Editing a nanobody against a Halomonas phage tail assembly protein

Target, the phage tail assembly protein (possibly a single domain of it): MAEILNLDDLNNVLKQFKFQGSVYDICEISLGDFIALTAEQKTMEAKSKAGGITEAELVESYRRNVMRMIPTITADVLDKMTMRQVKTLLDFINAAALEEQLDEDQAKK

Starting nanobody: DVQLVESGGGLVQPGGSLRLSCAASESLANLLVLAWYRQGPGEQRELVAVITSDGRALYADSVKGRFTISRDNAKNMVYLLMSNLRPEDTAVYYCNRWFMYPWGQGTQVTVSS

Co-folded model of the target and the binder:
């Protein structure tokens, strides 16, 4: 009888948010999305250093980052948000990720 | 949109202290994660410290124990208290929302031996 590891027990919802009556989960980032996020951040840092981030590049980067952390959101739902809503959501996503890091450090003590 | 303006930089001797300030154009209560970054001559920009809305902070290893980030939501200010400064702390320091762009002009800190 083969032993079965249930990896779904390790996939944590960090926080939730509400938009237009629906609730969405903010989850731990997947390996594939982490790799993509890291590559994109390196590109954006290089462009920022050169003074060359366009408005379109910035908006698209924010959009991709939201979609990576929120597996249940669709592009058409996200595209209904104002830029203020998107930036507020990103701030909330970043806080959730940072709080998880800080909570892990506390648990190791 | 929120504007964050850095100030308080200057010339300081090694071992000295300096407090940087970051003034926000809107209420800080709506800004959950705030950070200080720095860029030294010929170097890439690096994260120095980050602070959550509840006041918990994370620091780069190079500044741990010497720098303190804080926020005063009532005054819409973020601070970086730098102690025991070293020549390698010489950089332009930037305040921003964590992982957001673009960046302001920053404030220059020069630690001269």
């Amino acid at each position: 009888m083969a032993e079965i590891l249930n990896l779904d027990d390790l996939n944590n919802v960090l926080k939730q948010f509400k938009f237009q009556g629906s609730v969405y989960d903010i989850c731990e980032i997947s390996l594939g999305d982490f790799i993509a996020l890291t590559a994109e951040q390196k590109t954006m840092e290089a462009k920022s250093k050169a003074g060359g981030i366009t408005e379109a590049e910035l908006v698209e980067s924010y959009r991709r980052n939201v979609m990576r952390m929120i597996p249940t959101i669709t592009a058409d739902v996200l595209d209904k948000m104002t830029m203020r809503q998107v930036k507020t959501l990103l701030d909330f996503i970043n806080a959730a990720a940072l709080e998880e890091q800080l909570d892990e450090d506390q648990a190791k003590k | 949109d929120v504007q964050l303006v850095e100030s308080g930089g200057g010339l300081v001797q090694p071992g000295g202290s300096l407090r940087l300030s970051c003034a926000a154009s809107e209420s800080l209560a709506n800004l959950l994660v705030l950070a200080w970054y720095r860029q030294g001559p010929g170097e890439q920009r690096e994260l120095v410290a980050v602070i959550t809305s509840d006041g918990r902070a994370l620091y780069a290893d190079s500044v741990k124990g010497r720098f303190t980030i804080s926020r005063d939501n009532a005054k819409n200010m973020v601070y970086l208290l730098m102690s025991n400064l070293r020549p390698e702390d010489t950089a332009v320091y930037y305040c921003n929302r964590w992982f957001m762009y673009p960046w302001g002009q920053g404030t220059q800190v020069t630690v001269s031996s």

The site was almost entirely helical. The nanobody's CDR1 and CDR2 lay along the target stretch from Asp91 to Asp103, while CDR3 also reached Gln41, Met44, Ile53, Leu58 and Tyr62. Residues are numbered sequentially along each chain, with no antibody numbering scheme. All structures and binding effects here were predicted by computer, and none was measured in a lab. Each mutant was built on the running best and compared with it.

Mutant 1. With M100T, predicted affinity fell. In CDR3, Met100 had rested against the target's Leu90 and Asp91, and the mutant could not be placed reliably. Threonine is shorter and more polar, so it probably covered that leucine less well.

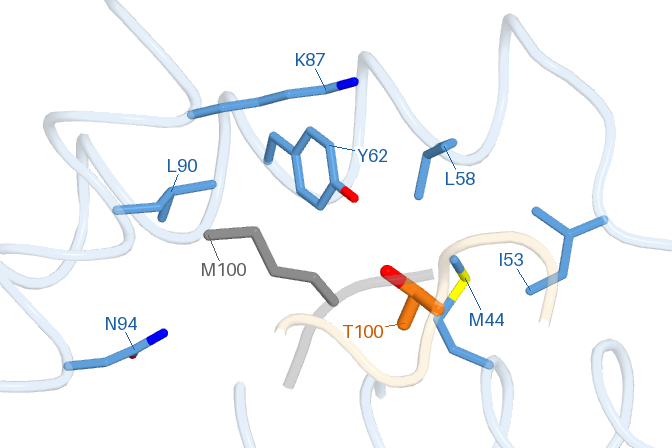
M100T overlaid on the earlier pose near target Tyr62, Lys87 and Leu90, with the old side chain gray, the new one orange and target residues blue. In every panel, a dashed line is a polar contact in that particular model; some don't hold up in repeat predictions, and the text doesn't count them.

Mutant 2. L32Y+R56Y was expected to be a much weaker binder. Leu32 in CDR1 had nestled against target Asp91, Phe92 and Ala95, with a backbone hydrogen bond to Asp91. Arg56 in CDR2 had lain against target Leu102 and formed a salt bridge with Asp103. No dependable pose emerged. Crowding at 32 or the lost charge at 56 could have been responsible.

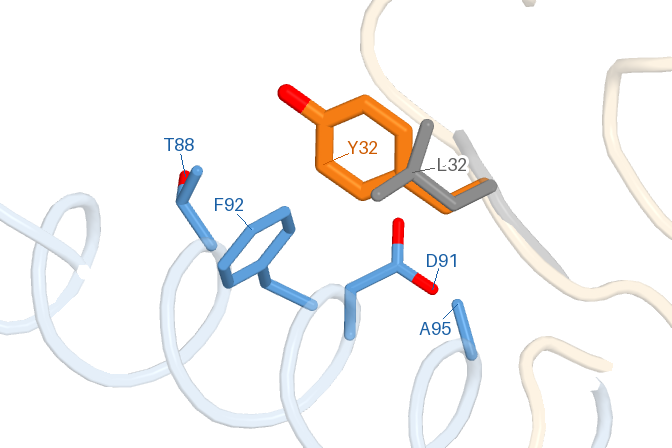
L32Y overlaid on the earlier pose, with target Thr88, Asp91, Phe92 and Ala95.

Mutant 3. V33D was predicted to diminish binding sharply, and its placement was uncertain. Val33 in CDR1 had touched target Ala95 and Leu98 while its backbone hydrogen-bonded to Asp91. A carboxylate would likely have suffered here, both against nonpolar side chains and beside another acid.

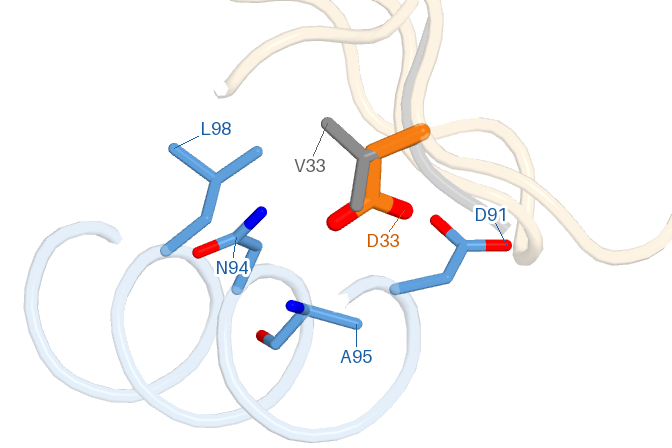
V33D overlaid on the earlier pose, with target Asp91, Asn94, Ala95 and Leu98.

Mutant 4. Predicted affinity decreased steeply with R56N alone, and the modelled pose was unreliable. Short, neutral asparagine could not reproduce arginine's salt bridge to target Asp103, and presumably covered less of Leu102 too.

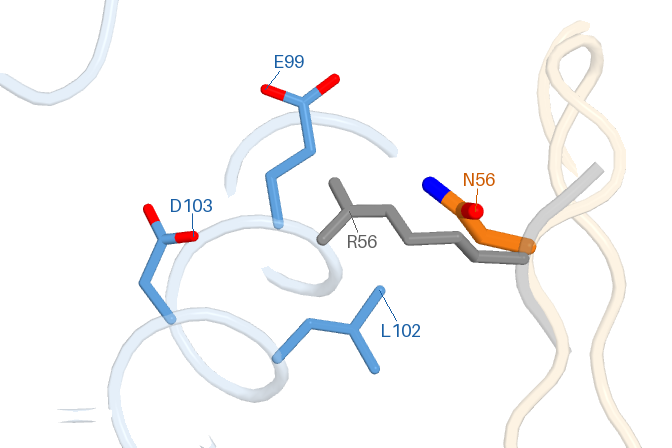
R56N, with target Glu99, Leu102 and Asp103.

Mutant 5. R97W was expected to be a weaker binder, with no trustworthy pose. Arg97 in CDR3 had only grazed target Lys87 and Asp91, so its contacts explained little. Its charge may have complemented the aspartate, or the bulky ring may have disturbed the loop.

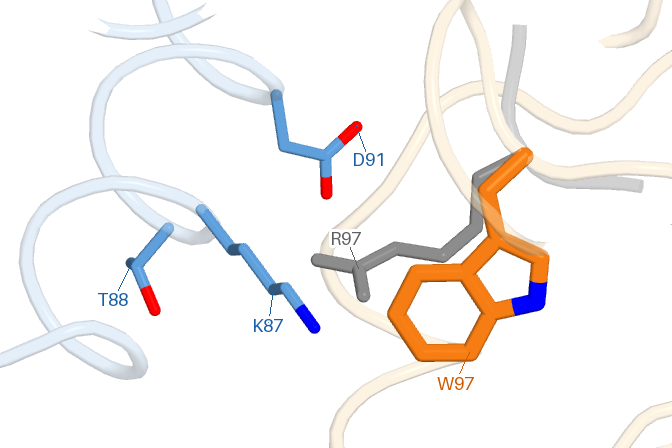
R97W overlaid on the earlier pose, with target Lys87, Thr88 and Asp91.

Mutant 6. For L58W+Y101R, predicted affinity fell a long way. The binder's Leu58 in CDR2 had touched target Leu98. Its Tyr101 in CDR3 had sat against target Met44, Ile53 and Leu58, with a backbone hydrogen bond to Tyr62. The mutant's position was unresolved. A charge on that greasy patch seemed a poor match, but the larger tryptophan could also have been at fault.

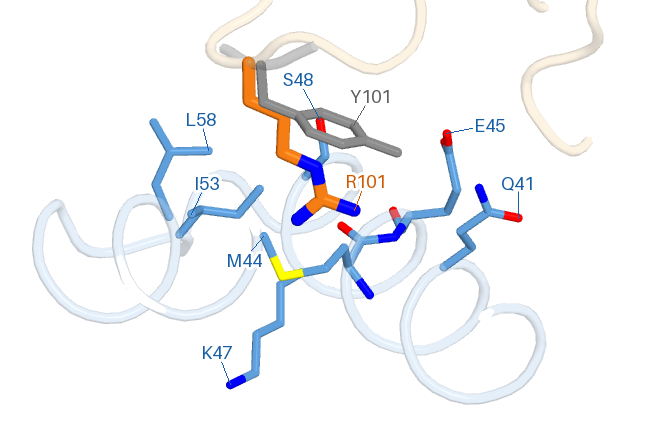
Y101R overlaid on the earlier pose, with target residues including Met44, Ile53 and Leu58.

Mutant 7. R97Y decreased predicted affinity and left the pose in doubt. Like tryptophan, tyrosine put a neutral ring where arginine had been, near target Lys87 and Asp91. This suggested that the arginine mattered more than its faint contacts implied.

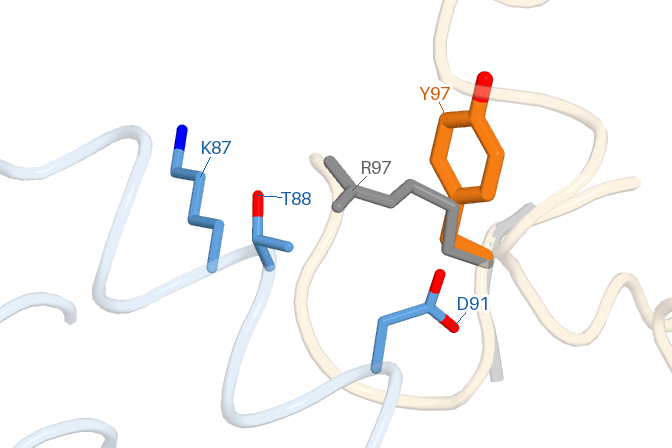
R97Y overlaid on the earlier pose, with target Lys87, Thr88 and Asp91.

Mutant 8. With F99N, predicted affinity rose, and this became the running best. Phe99 in CDR3 had leaned on target Gln41, whereas asparagine only brushed Gln41 and Asn94. The gain came with looser contact, so perhaps these amide neighbours simply suited a polar side chain better than a hydrophobic ring.

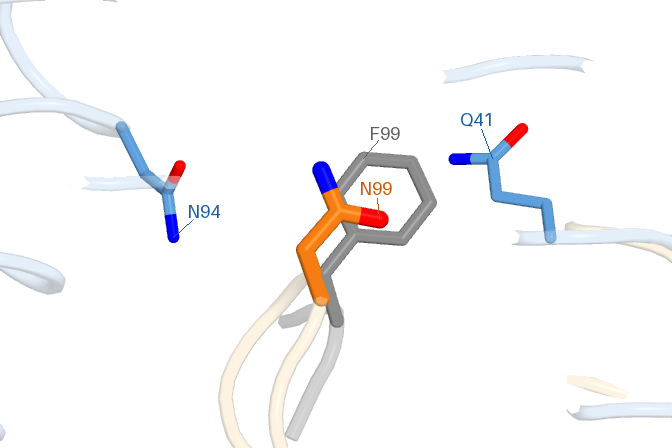
F99N, with target Gln41 and Asn94.

Mutant 9. T52I was predicted to boost binding and was carried forward. Thr52 in CDR2 had touched target Leu98, and isoleucine kept that contact while reaching Glu99. The extra nonpolar surface probably fitted the helix better. Elsewhere, the binder's Val33 picked up target Asn94, its Val50 lost Leu98, and its Asp54 came close to the like-charged Glu99.

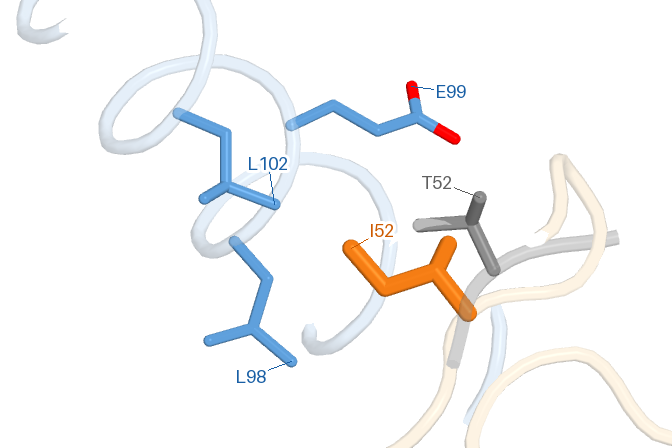
T52I, with target Leu98, Glu99 and Leu102.

Mutant 10. R56W was expected to be a far weaker binder and could not be positioned with confidence. Tryptophan offered ample surface for target Leu102 but no charge for Asp103. With both small and large neutral replacements faring badly, the salt bridge looked like the common factor.

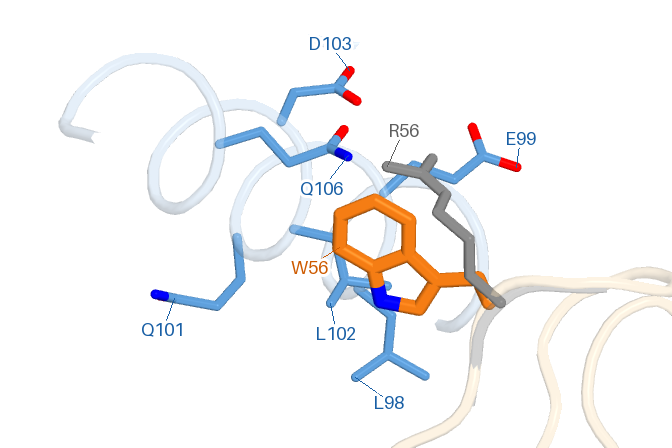
R56W overlaid on the earlier pose, with target residues including Glu99, Leu102 and Asp103.

Mutant 11. M100I left predicted affinity about level and was not kept. Met100 by then lay against target Lys87, Leu90 and Asp91, while isoleucine merely skimmed Tyr62 and Lys87. The contacts did not explain the tie, though isoleucine, unlike threonine, kept the position hydrophobic.

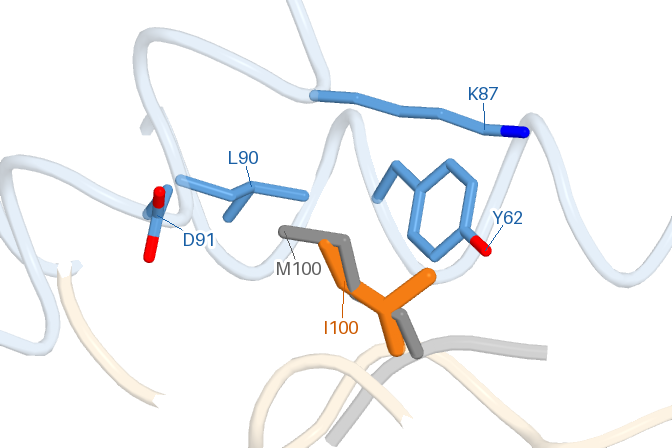
M100I, with target Tyr62, Lys87, Leu90 and Asp91.

Mutant 12. Predicted affinity decreased with L31N. Both side chains at this CDR1 position made only glancing contact with target Asp91. The binder's Val50 regained target Leu98, while its Met100 lost Lys87. These shifts gave no clear cause, although the leucine may have helped shape the loop.

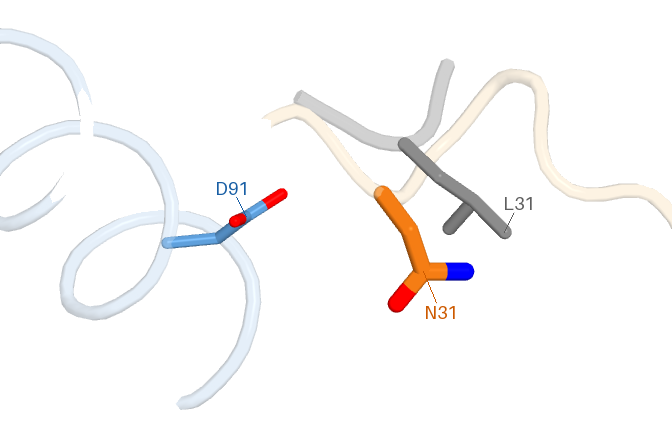
L31N, with target Asp91.

Mutant 13. N99R made no real difference to predicted affinity, so Asn99 stayed. Asparagine had lightly touched target Gln41, Tyr62 and Asn94, and arginine added only a faint contact with Leu37. The position seemed to accept polar side chains of quite different lengths.

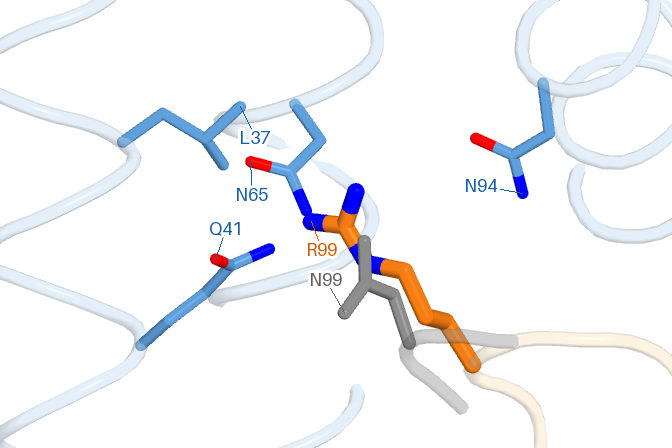
N99R, with target Leu37, Gln41, Asn65 and Asn94.

Mutant 14. W98I+M100F increased predicted affinity greatly and became the running best. At CDR3 position 98, isoleucine kept tryptophan's contact and backbone hydrogen bond with target Asn94 but gave up Leu98. Phe100 retained methionine's contacts with target Lys87 and Leu90 and exchanged Asp91 for Tyr62. The binder's Leu58 also gained target Gln101, and its Asn99 gained Asn65. A slimmer residue at 98 and a ring at 100 may have seated the loop better, but neither edit was tested alone.

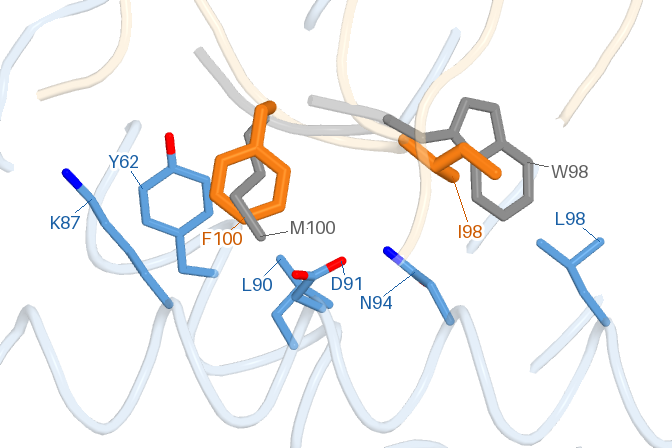
W98I+M100F, with target Tyr62, Lys87, Leu90, Asp91, Asn94 and Leu98.

Mutant 15. With A57I, predicted affinity was essentially unchanged, and the edit was dropped. Alanine and isoleucine at this CDR2 position both scarcely reached target Leu102, so the added bulk apparently found little to cover. The binder's Arg56 gained target Glu99, its Trp103 made a backbone hydrogen bond with Ser48, and its Leu58 lost Gln101, all to no net effect.

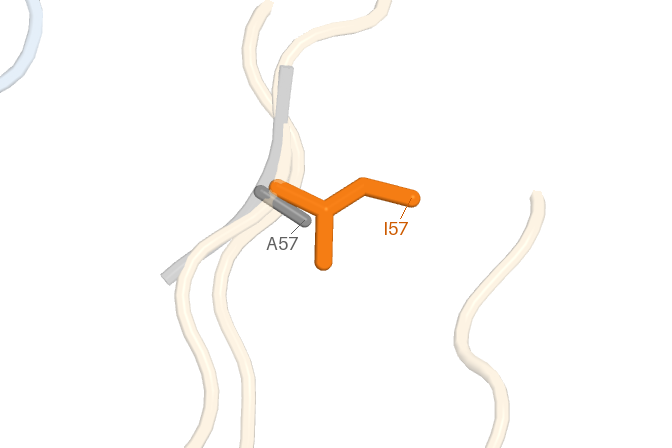
A57I, with no target residue near enough to be drawn.

Mutant 16. F100L was predicted to diminish binding, so Phe100 stayed. Leucine touched the same target residues, Tyr62, Lys87 and Leu90, but probably filled the space less fully than the ring. The binder's Leu58 and Asn99 lost their contacts with target Gln101 and Asn65. Its Arg97 drew near the like-charged target Lys87, and a regained salt bridge from its Glu26 to Arg84 did not make up the difference.

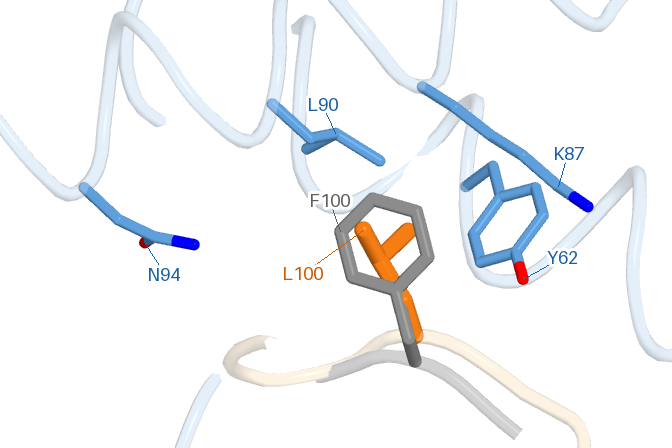
F100L, with target Tyr62, Lys87, Leu90 and Asn94.

The best design overall was mutant 14, carrying T52I+W98I+F99N+M100F. It was expected to be a much stronger binder than the start, and its interface was modelled with confidence.

Final nanobody: DVQLVESGGGLVQPGGSLRLSCAASESLANLLVLAWYRQGPGEQRELVAVIISDGRALYADSVKGRFTISRDNAKNMVYLLMSNLRPEDTAVYYCNRINFYPWGQGTQVTVSS

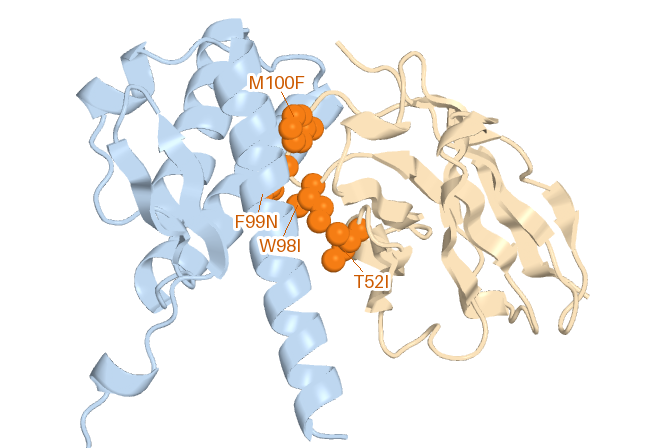
The whole final complex, with the target pale blue, the binder pale orange and the side chains that differ from the start as orange spheres.

For this target, the predictions favored nonpolar cover along the helix, supplied by the binder's Leu32, Val33, Val50, Ile52 and Leu58 over target Phe92, Ala95, Leu98 and Leu102. Backbone hydrogen bonds tied binder positions 32 and 33 to target Asp91, and position 98 to Asn94. They also favored a long, positive side chain at binder position 56, facing target Asp103.

In CDR3, the preferred arrangement was isoleucine at 98 together with phenylalanine at 100, whose ring met target Tyr62, Lys87 and Leu90. Position 99 did best with a polar residue, and in the final model Asn99 hydrogen-bonded to target Gln41. The binder's Tyr101 covered target Met44, Ile53 and Leu58. Its framework added salt bridges from Asp1 to target Lys87 and from Arg45 to Glu45, though no edit tested them.

The predictions argued against an acid at binder position 33, a neutral residue at 56, aromatics at 97, asparagine at 31, and threonine or leucine at 100. Tyrosine at 32, tryptophan at 58 and arginine at 101 were suspect too, but were only seen alongside another edit.